# Designing a minibinder against a bacterial nucleotidyltransferase

How do you grip a surface that mixes charged side chains with large aromatic rings? This site on a bacterial nucleotidyltransferase presents arginines, acidic residues and tryptophans across its strands and loops. A binder must cover the nonpolar parts while compensating any polar group it takes out of water.

The target sequence: MSDAPRLRPLGQPRAVTVRTDENGEPKHVRLPGKPARTVEAVLERWRIDDEWWRQPISREYRVVVLDDGRNVTLYHDLLEGNWYAQRG

The starting binder, 92 residues long: DPDDYREEFKEAFLELVREVRRLGRDFSEKELVDFAEEFFRDYFARHLPGVRVDVDEEERVIILSYRDGDYRYLQLFYLPSFYEKVLEALRQ

Structure prediction before any mutation:
Amino acid sequence: MSDAPRLRPLGQPRAVTVRTDENGEPKHVRLPGKPARTVEAVLERWRIDDEWWRQPISREYRVVVLDDGRNVTLYHDLLEGNWYAQRG
Amino acid sequence: DPDDYREEFKEAFLELVREVRRLGRDFSEKELVDFAEEFFRDYFARHLPGVRVDVDEEERVIILSYRDGDYRYLQLFYLPSFYEKVLEALRQ
Repeated sequence: MSDAPRLRPLGQPRAVTVRTDENGEPKHVRLPGKPARTVEAVLERWRIDDEWWRQPISREYRVVVLDDGRNVTLYHDLLEGNWYAQRG
Repeated sequence: DPDDYREEFKEAFLELVREVRRLGRDFSEKELVDFAEEFFRDYFARHLPGVRVDVDEEERVIILSYRDGDYRYLQLFYLPSFYEKVLEALRQ
């Protein structure tokens, strides 16, 4: 069993719009071409950082359950500020 | 707290450099990665027994990970950057 998340997703991540609550947790998500959805639960959380002598990757991941029952992996790119949904 | 775990990972890296310097041998990239994997496993068994050490040869990355409840912290060391940083540190 692997504890490490997939380092390279199967497809390109898709930019998404996320509104967060006062603690910075995702509350509403709009996937491309879909209506906005409410986050019902956050199942997993993790953070990935690269080497401290350079920072090409710094991301906070969440696996969320949306109000339509879907599980979606989101990440917040801490360097650029955008959110993405990961395929797979 | 991610900052607490990051400081421990930094200390592990510094101790690795000290041990490599003490041994005084020339390491190829592969030799250093193999050594570092074993070194980190021994180090964390003593200092923070929850840290997993994995080497993904296809992605060319050493992964240190720690699980705290439903939260995981991962530190990635990509090659050749990791190897080059160790060599840089040895020259000081």

All structures here are models, and every effect on binding is a computed estimate, untested by experiment. Each variant is built from and compared with the incumbent, the best design so far, and its swaps carry forward only if it takes that place.

## F13L

Binder F13, in helix 1, rests against target W52 and W53. Suppose leucine stood here. Would this become a poorer binder?

Prediction: No, a better one, and it becomes the incumbent. L13 touches both tryptophans, while binder Y73 and Q75 gain packing against target D49. The smaller side chain may let the neighbouring strand settle more comfortably.

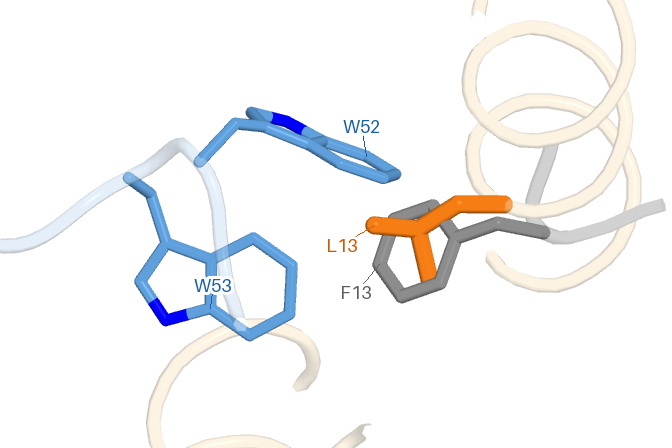
F13L beside target W52 and W53, with the old side chain gray, the new one orange and target residues blue. Only one of the repeated predictions is pictured each time, with dashes for its possible hydrogen bonds; the text follows the consensus of the predictions, so the two can differ.

## R6F

Binder R6, also in helix 1, forms a salt bridge with target D49. Does the R6F variant hold onto the target as well as before?

Prediction: Yes, and even better, so the swap stays. F6 lies against target R47 and D49, and binder Y71 trades a hydrogen bond with target E60 for one with R62. The old salt bridge seems dispensable, though the gain need not come from the ring itself.

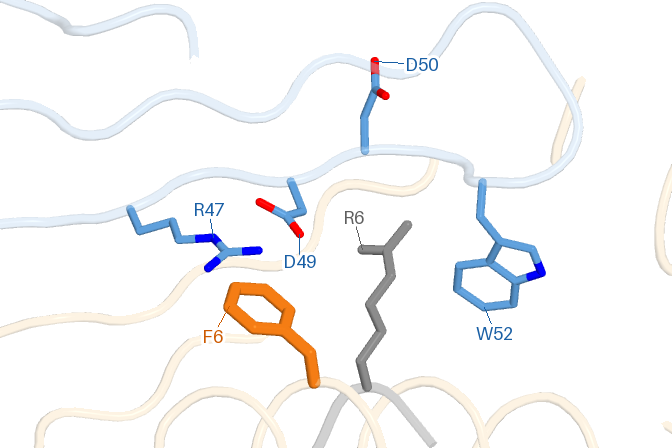
R6F with target R47, D49, D50 and W52.

## K10G/S81A

Binder K10 in helix 1 leans on target W52, and binder S81 in helix 3 hydrogen-bonds to target W53. Does K10G/S81A strengthen or weaken the complex?

Prediction: It weakens it greatly. The model finds no reliable placement for the binder. Lost tryptophan contacts or a helix loosened by glycine could be responsible, but neither swap can be singled out.

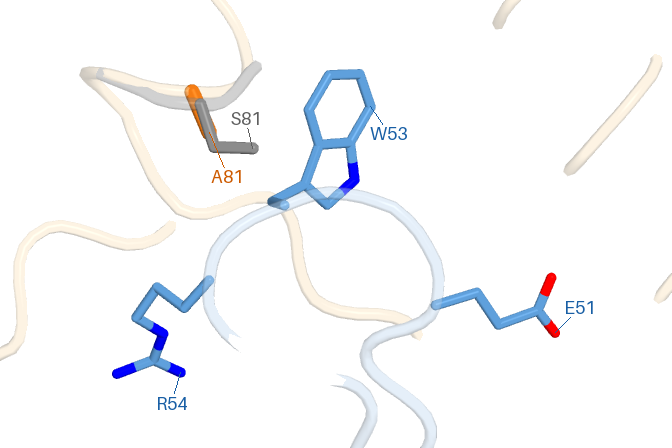
S81A with target E51, W53 and R54.

## F6K/Q75Y

Binder F6 covers target R47 and D49, while binder Q75, in strand 3, hydrogen-bonds to the target backbone at D49 and D50. Suppose we had F6K/Q75Y. Would binding be poorer?

Prediction: Yes, poorer. K6 only grazes target W52, and Y75 rests on target D49 without glutamine's hydrogen bonds. Losing those bonds is a plausible cost, although this pair alone cannot separate the swaps.

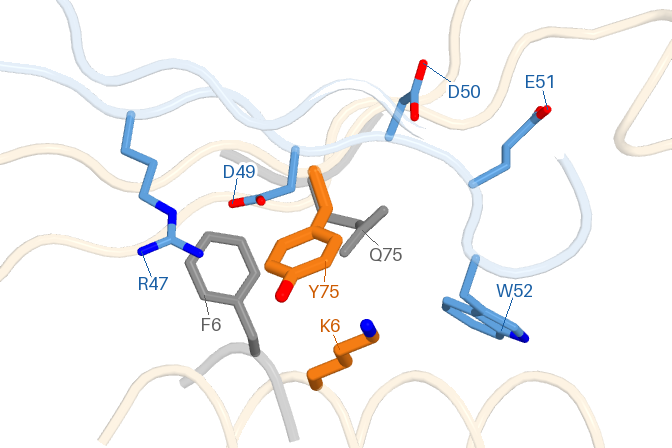
F6K/Q75Y with target R47, D49, D50 and W52.

## Y78R/S81Y

Binder Y78, in strand 3, touches target E51 and hydrogen-bonds to it through its own backbone. Binder S81 bonds to target W53. Does Y78R/S81Y hold on as well as the incumbent?

Prediction: Yes, better still, and both swaps carry forward. R78 keeps the backbone bond and adds salt bridges to target D50 and E51. Y81 lies against target E51 and R54, hydrogen-bonding to the latter. Together they probably complement this loop well enough to offset placing R78 near positive target R54.

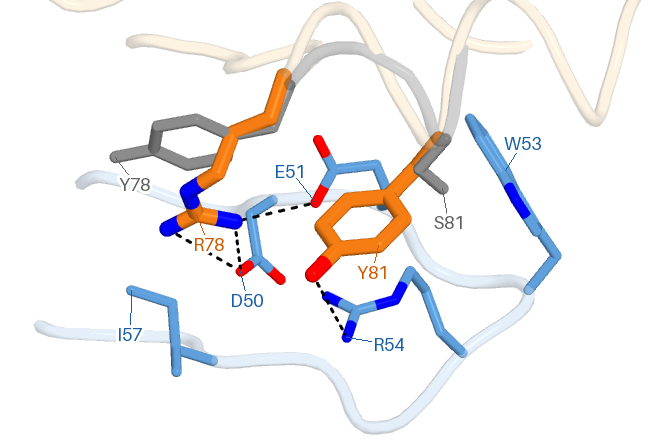
Y78R/S81Y with target D50, E51, W53 and R54.

## L74E

Binder L74, in strand 3, nestles against target P5, W46 and I48, and its backbone pairs with target R47 and D49. Does glutamate here strengthen or weaken the complex?

Prediction: It weakens it severely, leaving no trustworthy bound arrangement. The likely reason is the cost of stripping water from a carboxylate to set it in a nonpolar patch.

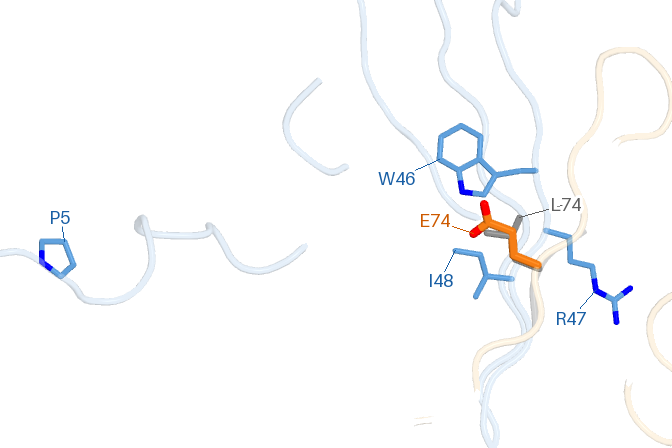
L74E with target P5, W46, R47 and I48.

## R67P

Binder R67, in strand 2, makes a salt bridge with target D3. Suppose proline replaced it. Would the binder be poorer?

Prediction: Yes, it would. P67 has no lasting target contact, binder Y71 leaves target R62, and binder R72 loses its bond to the backbone of target D3. Beyond removing a charge, proline may distort the strand and disturb its neighbours.

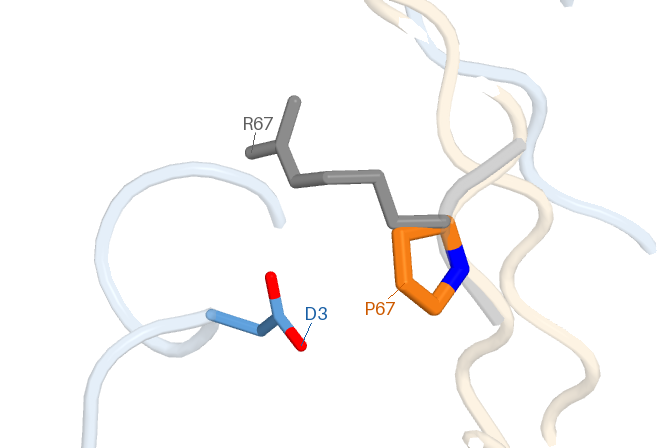
R67P with target D3.

## R78Y

Binder R78 pairs its charge with target D50 and E51. With tyrosine restored here and binder Y81 retained, does the variant hold on as well?

Prediction: No, far less well. Y78 meets target W52 instead, without the salt bridges or the backbone bond to target E51. This isolates the arginine as important alongside Y81, probably because it matches the acidic loop.

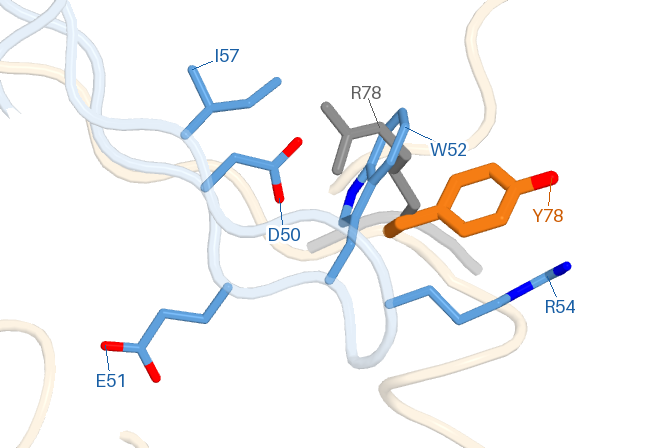
R78Y with target D50, E51, W52 and R54.

## K10Y

Binder K10 lies against target W52. Does tyrosine in its place strengthen or weaken the complex?

Prediction: It weakens it sharply. Y10 contacts target W53 instead, and binder L13 and Q75 both lose target W52. A rigid ring seems to upset packing that a long, flexible chain accommodates.

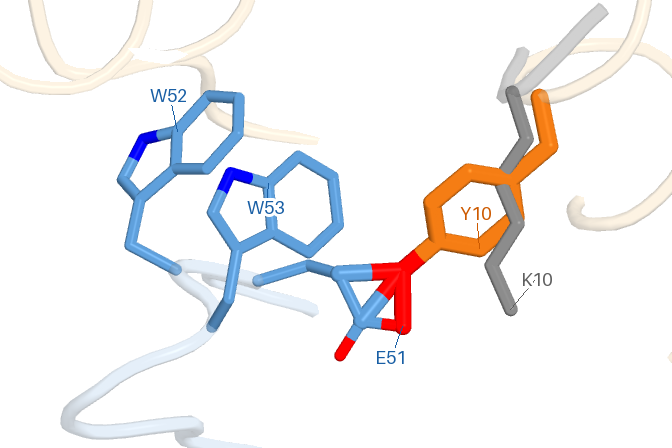
K10Y with target E51, W52 and W53.

## Y71W

Binder Y71, in strand 3, touches target R45, W46, R47 and R62, hydrogen-bonding to the last. Suppose it were tryptophan. Would binding suffer?

Prediction: No, it improves, giving a new incumbent. W71 spans target R45, W46, E60 and R62, and binder Y73 regains target R47. The broader ring may suit the arginines' flat faces, outweighing the loss of the hydrogen bond and of binder R67's salt bridge to target D3.

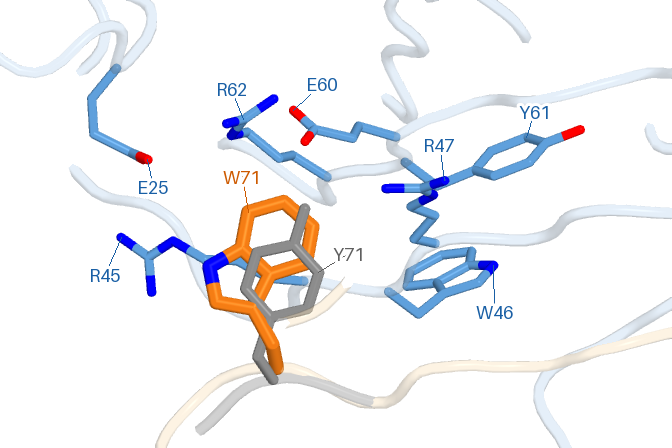
Y71W with target R45, W46, R47, E60 and R62.

## W71Y/R72Y

Binder W71 covers the patch around target R45 and R62. Its neighbour R72 forms a salt bridge with target D3 and backbone bonds with target R45 and R47. Does W71Y/R72Y hold on as well?

Prediction: No, much less well. Y72 preserves the backbone pairing but loses the salt bridge, and binder D70 loses its own with target R45. Undoing the favorable tryptophan probably explains part of the drop, so the share due to R72Y is uncertain.

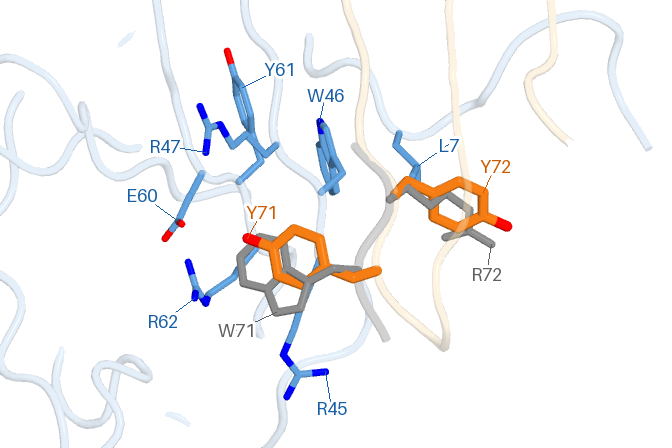
W71Y/R72Y with target R45, W46, R47, E60 and R62.

## D56S

Binder D56, in strand 1, just brushes target L7. Does serine strengthen or weaken the complex?

Prediction: It does neither, and the incumbent stays. S56 makes no consistent target contact. Although some contacts shift elsewhere, this position appears too peripheral to matter much.

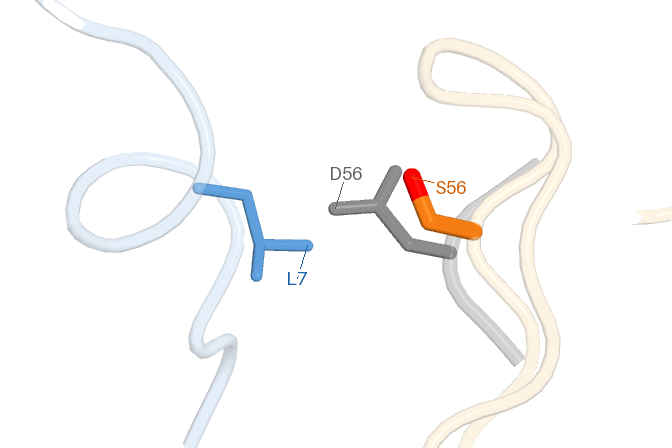
D56S with target L7.

## K10R

Return to binder K10, resting on target W52. Suppose arginine were present. Would this be a poorer binder?

Prediction: No, about as good as before, so lysine remains. R10 also lies on target W52, presumably because it offers a similarly long, flexible, positive side chain.

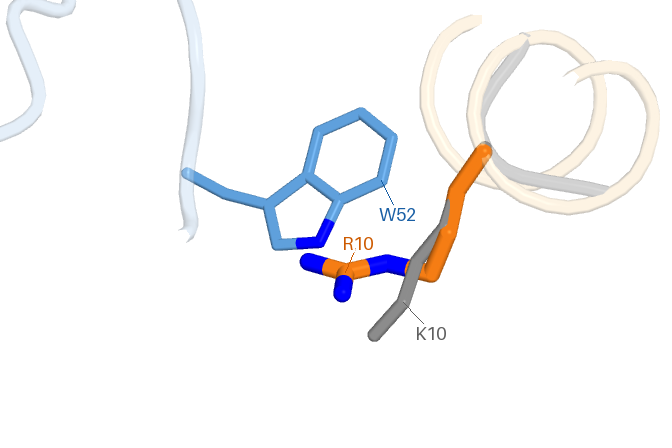
K10R with target W52.

## D70G

Binder D70, in the loop before strand 3, forms a salt bridge with target R45. Does the glycine variant still hold on as well?

Prediction: Yes, about as well, without displacing the incumbent. G70 scarcely reaches target R45, while binder E59 gains a salt bridge with target R8. The original bridge may be worth little, or other contacts may compensate.

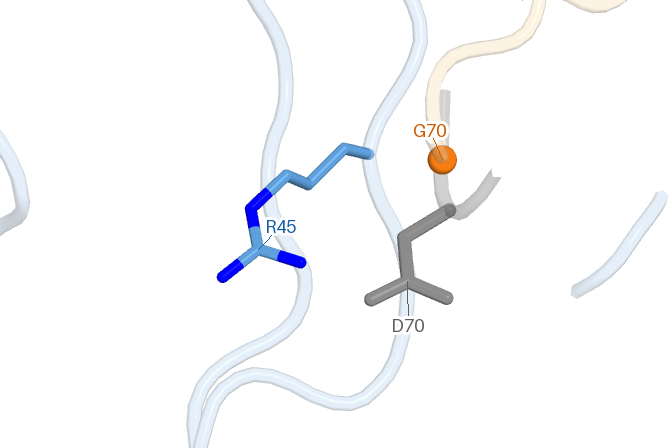
D70G with target R45.

## Q75R

Binder Q75 touches target W52 and hydrogen-bonds to the backbone of target D49 and D50. Does arginine strengthen or weaken the complex?

Prediction: It weakens it greatly. R75 keeps target W52 and gains a salt bridge with target D49, but the bonds to the backbone vanish, and binder F6 loses target R47 and D49. Precise hydrogen bonding apparently matters more here than opposite charge.

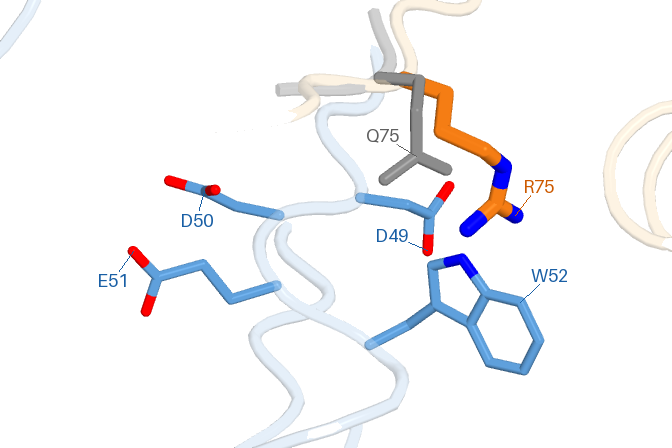
Q75R with target D49, D50, E51 and W52.

## K85W

Binder K85, in helix 3, sits against target W53. Suppose it became tryptophan. Would binding be poorer?

Prediction: No, much the same, and the swap is not kept. W85 still touches target W53, while binder R78 loses its salt bridge to target E51. The larger ring seems to bring no net benefit.

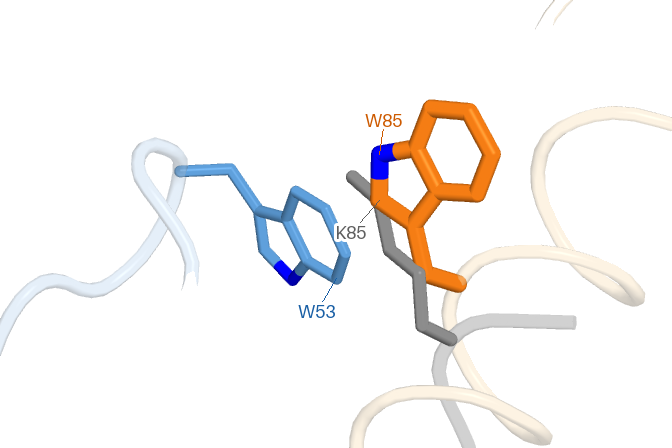
K85W with target W53.

## F6K

Binder F6 rests on target R47 and D49. With lysine here as the only swap, does the variant hold on as well?

Prediction: Yes, roughly as well, and the incumbent keeps F6. Binder K6 and F9 now meet target W52, and binder E58 and E59 form salt bridges with target R8. A ring thus seems optional here, which points to Q75Y as the liability in F6K/Q75Y, though the background has since changed.

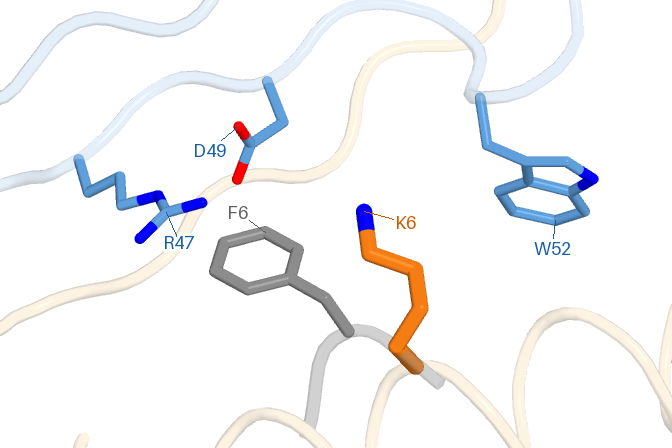
F6K with target R47, D49 and W52.

## L76F

Binder L76, in strand 3, fits against target L7, I48 and D50, and its backbone pairs with target D49. Does phenylalanine strengthen or weaken the complex?

Prediction: It weakens it severely. F76 still touches target L7 and I48, but the backbone bond is gone, and binder Q75 and F77 lose target W52. The extra bulk probably levers this part of the strand out of position.

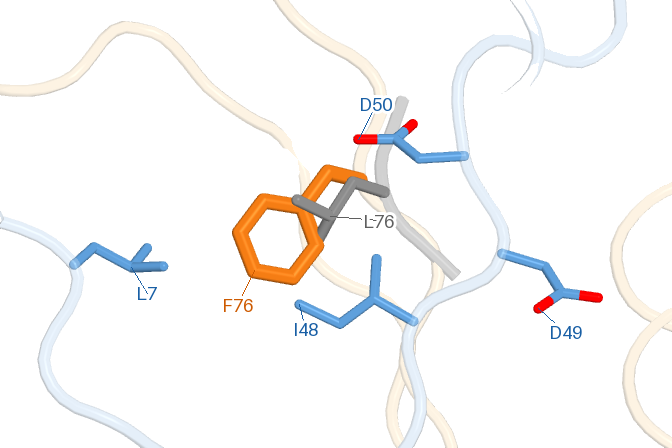
L76F with target L7, I48, D49 and D50.

## F13L/R6F/Y78R/S81Y/Y71W

The best design overall carries these swaps. It is predicted to bind far better than the start, with a confidently modelled interface.

Its sequence: DPDDYFEEFKEALLELVREVRRLGRDFSEKELVDFAEEFFRDYFARHLPGVRVDVDEEERVIILSYRDGDWRYLQLFRLPYFYEKVLEALRQ

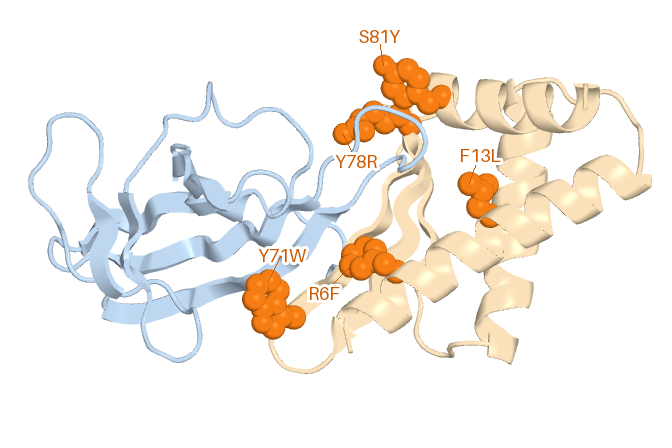
The final complex, with the target pale blue, the binder pale orange and the side chains changed by F13L/R6F/Y78R/S81Y/Y71W as orange spheres.

So what does this target want? The predictions favor a binder strand whose backbone, at positions 72, 74 and 76, pairs with target R45, R47 and D49. Along it, they favor a broad aromatic at 71, leucines at 74 and 76 around target I48, glutamine at 75 to bond with the target backbone, and arginine at 78 for target D50 and E51. Binder R72 and Y81 belong to the best design, though neither is tested alone. Against target W52 and W53, the preferred binder residues are leucine at 13 and lysine or arginine at 10.

Binder positions 6, 56, 70 and 85 appear more forgiving. What the predictions disfavor in the binder is a negative charge at 74, proline at 67, arginine at 75, and aromatic replacements at 10, 76, 78 and probably 75. Extra bulk or a new salt bridge is expected to help only where the hydrogen bonds to the target backbone survive.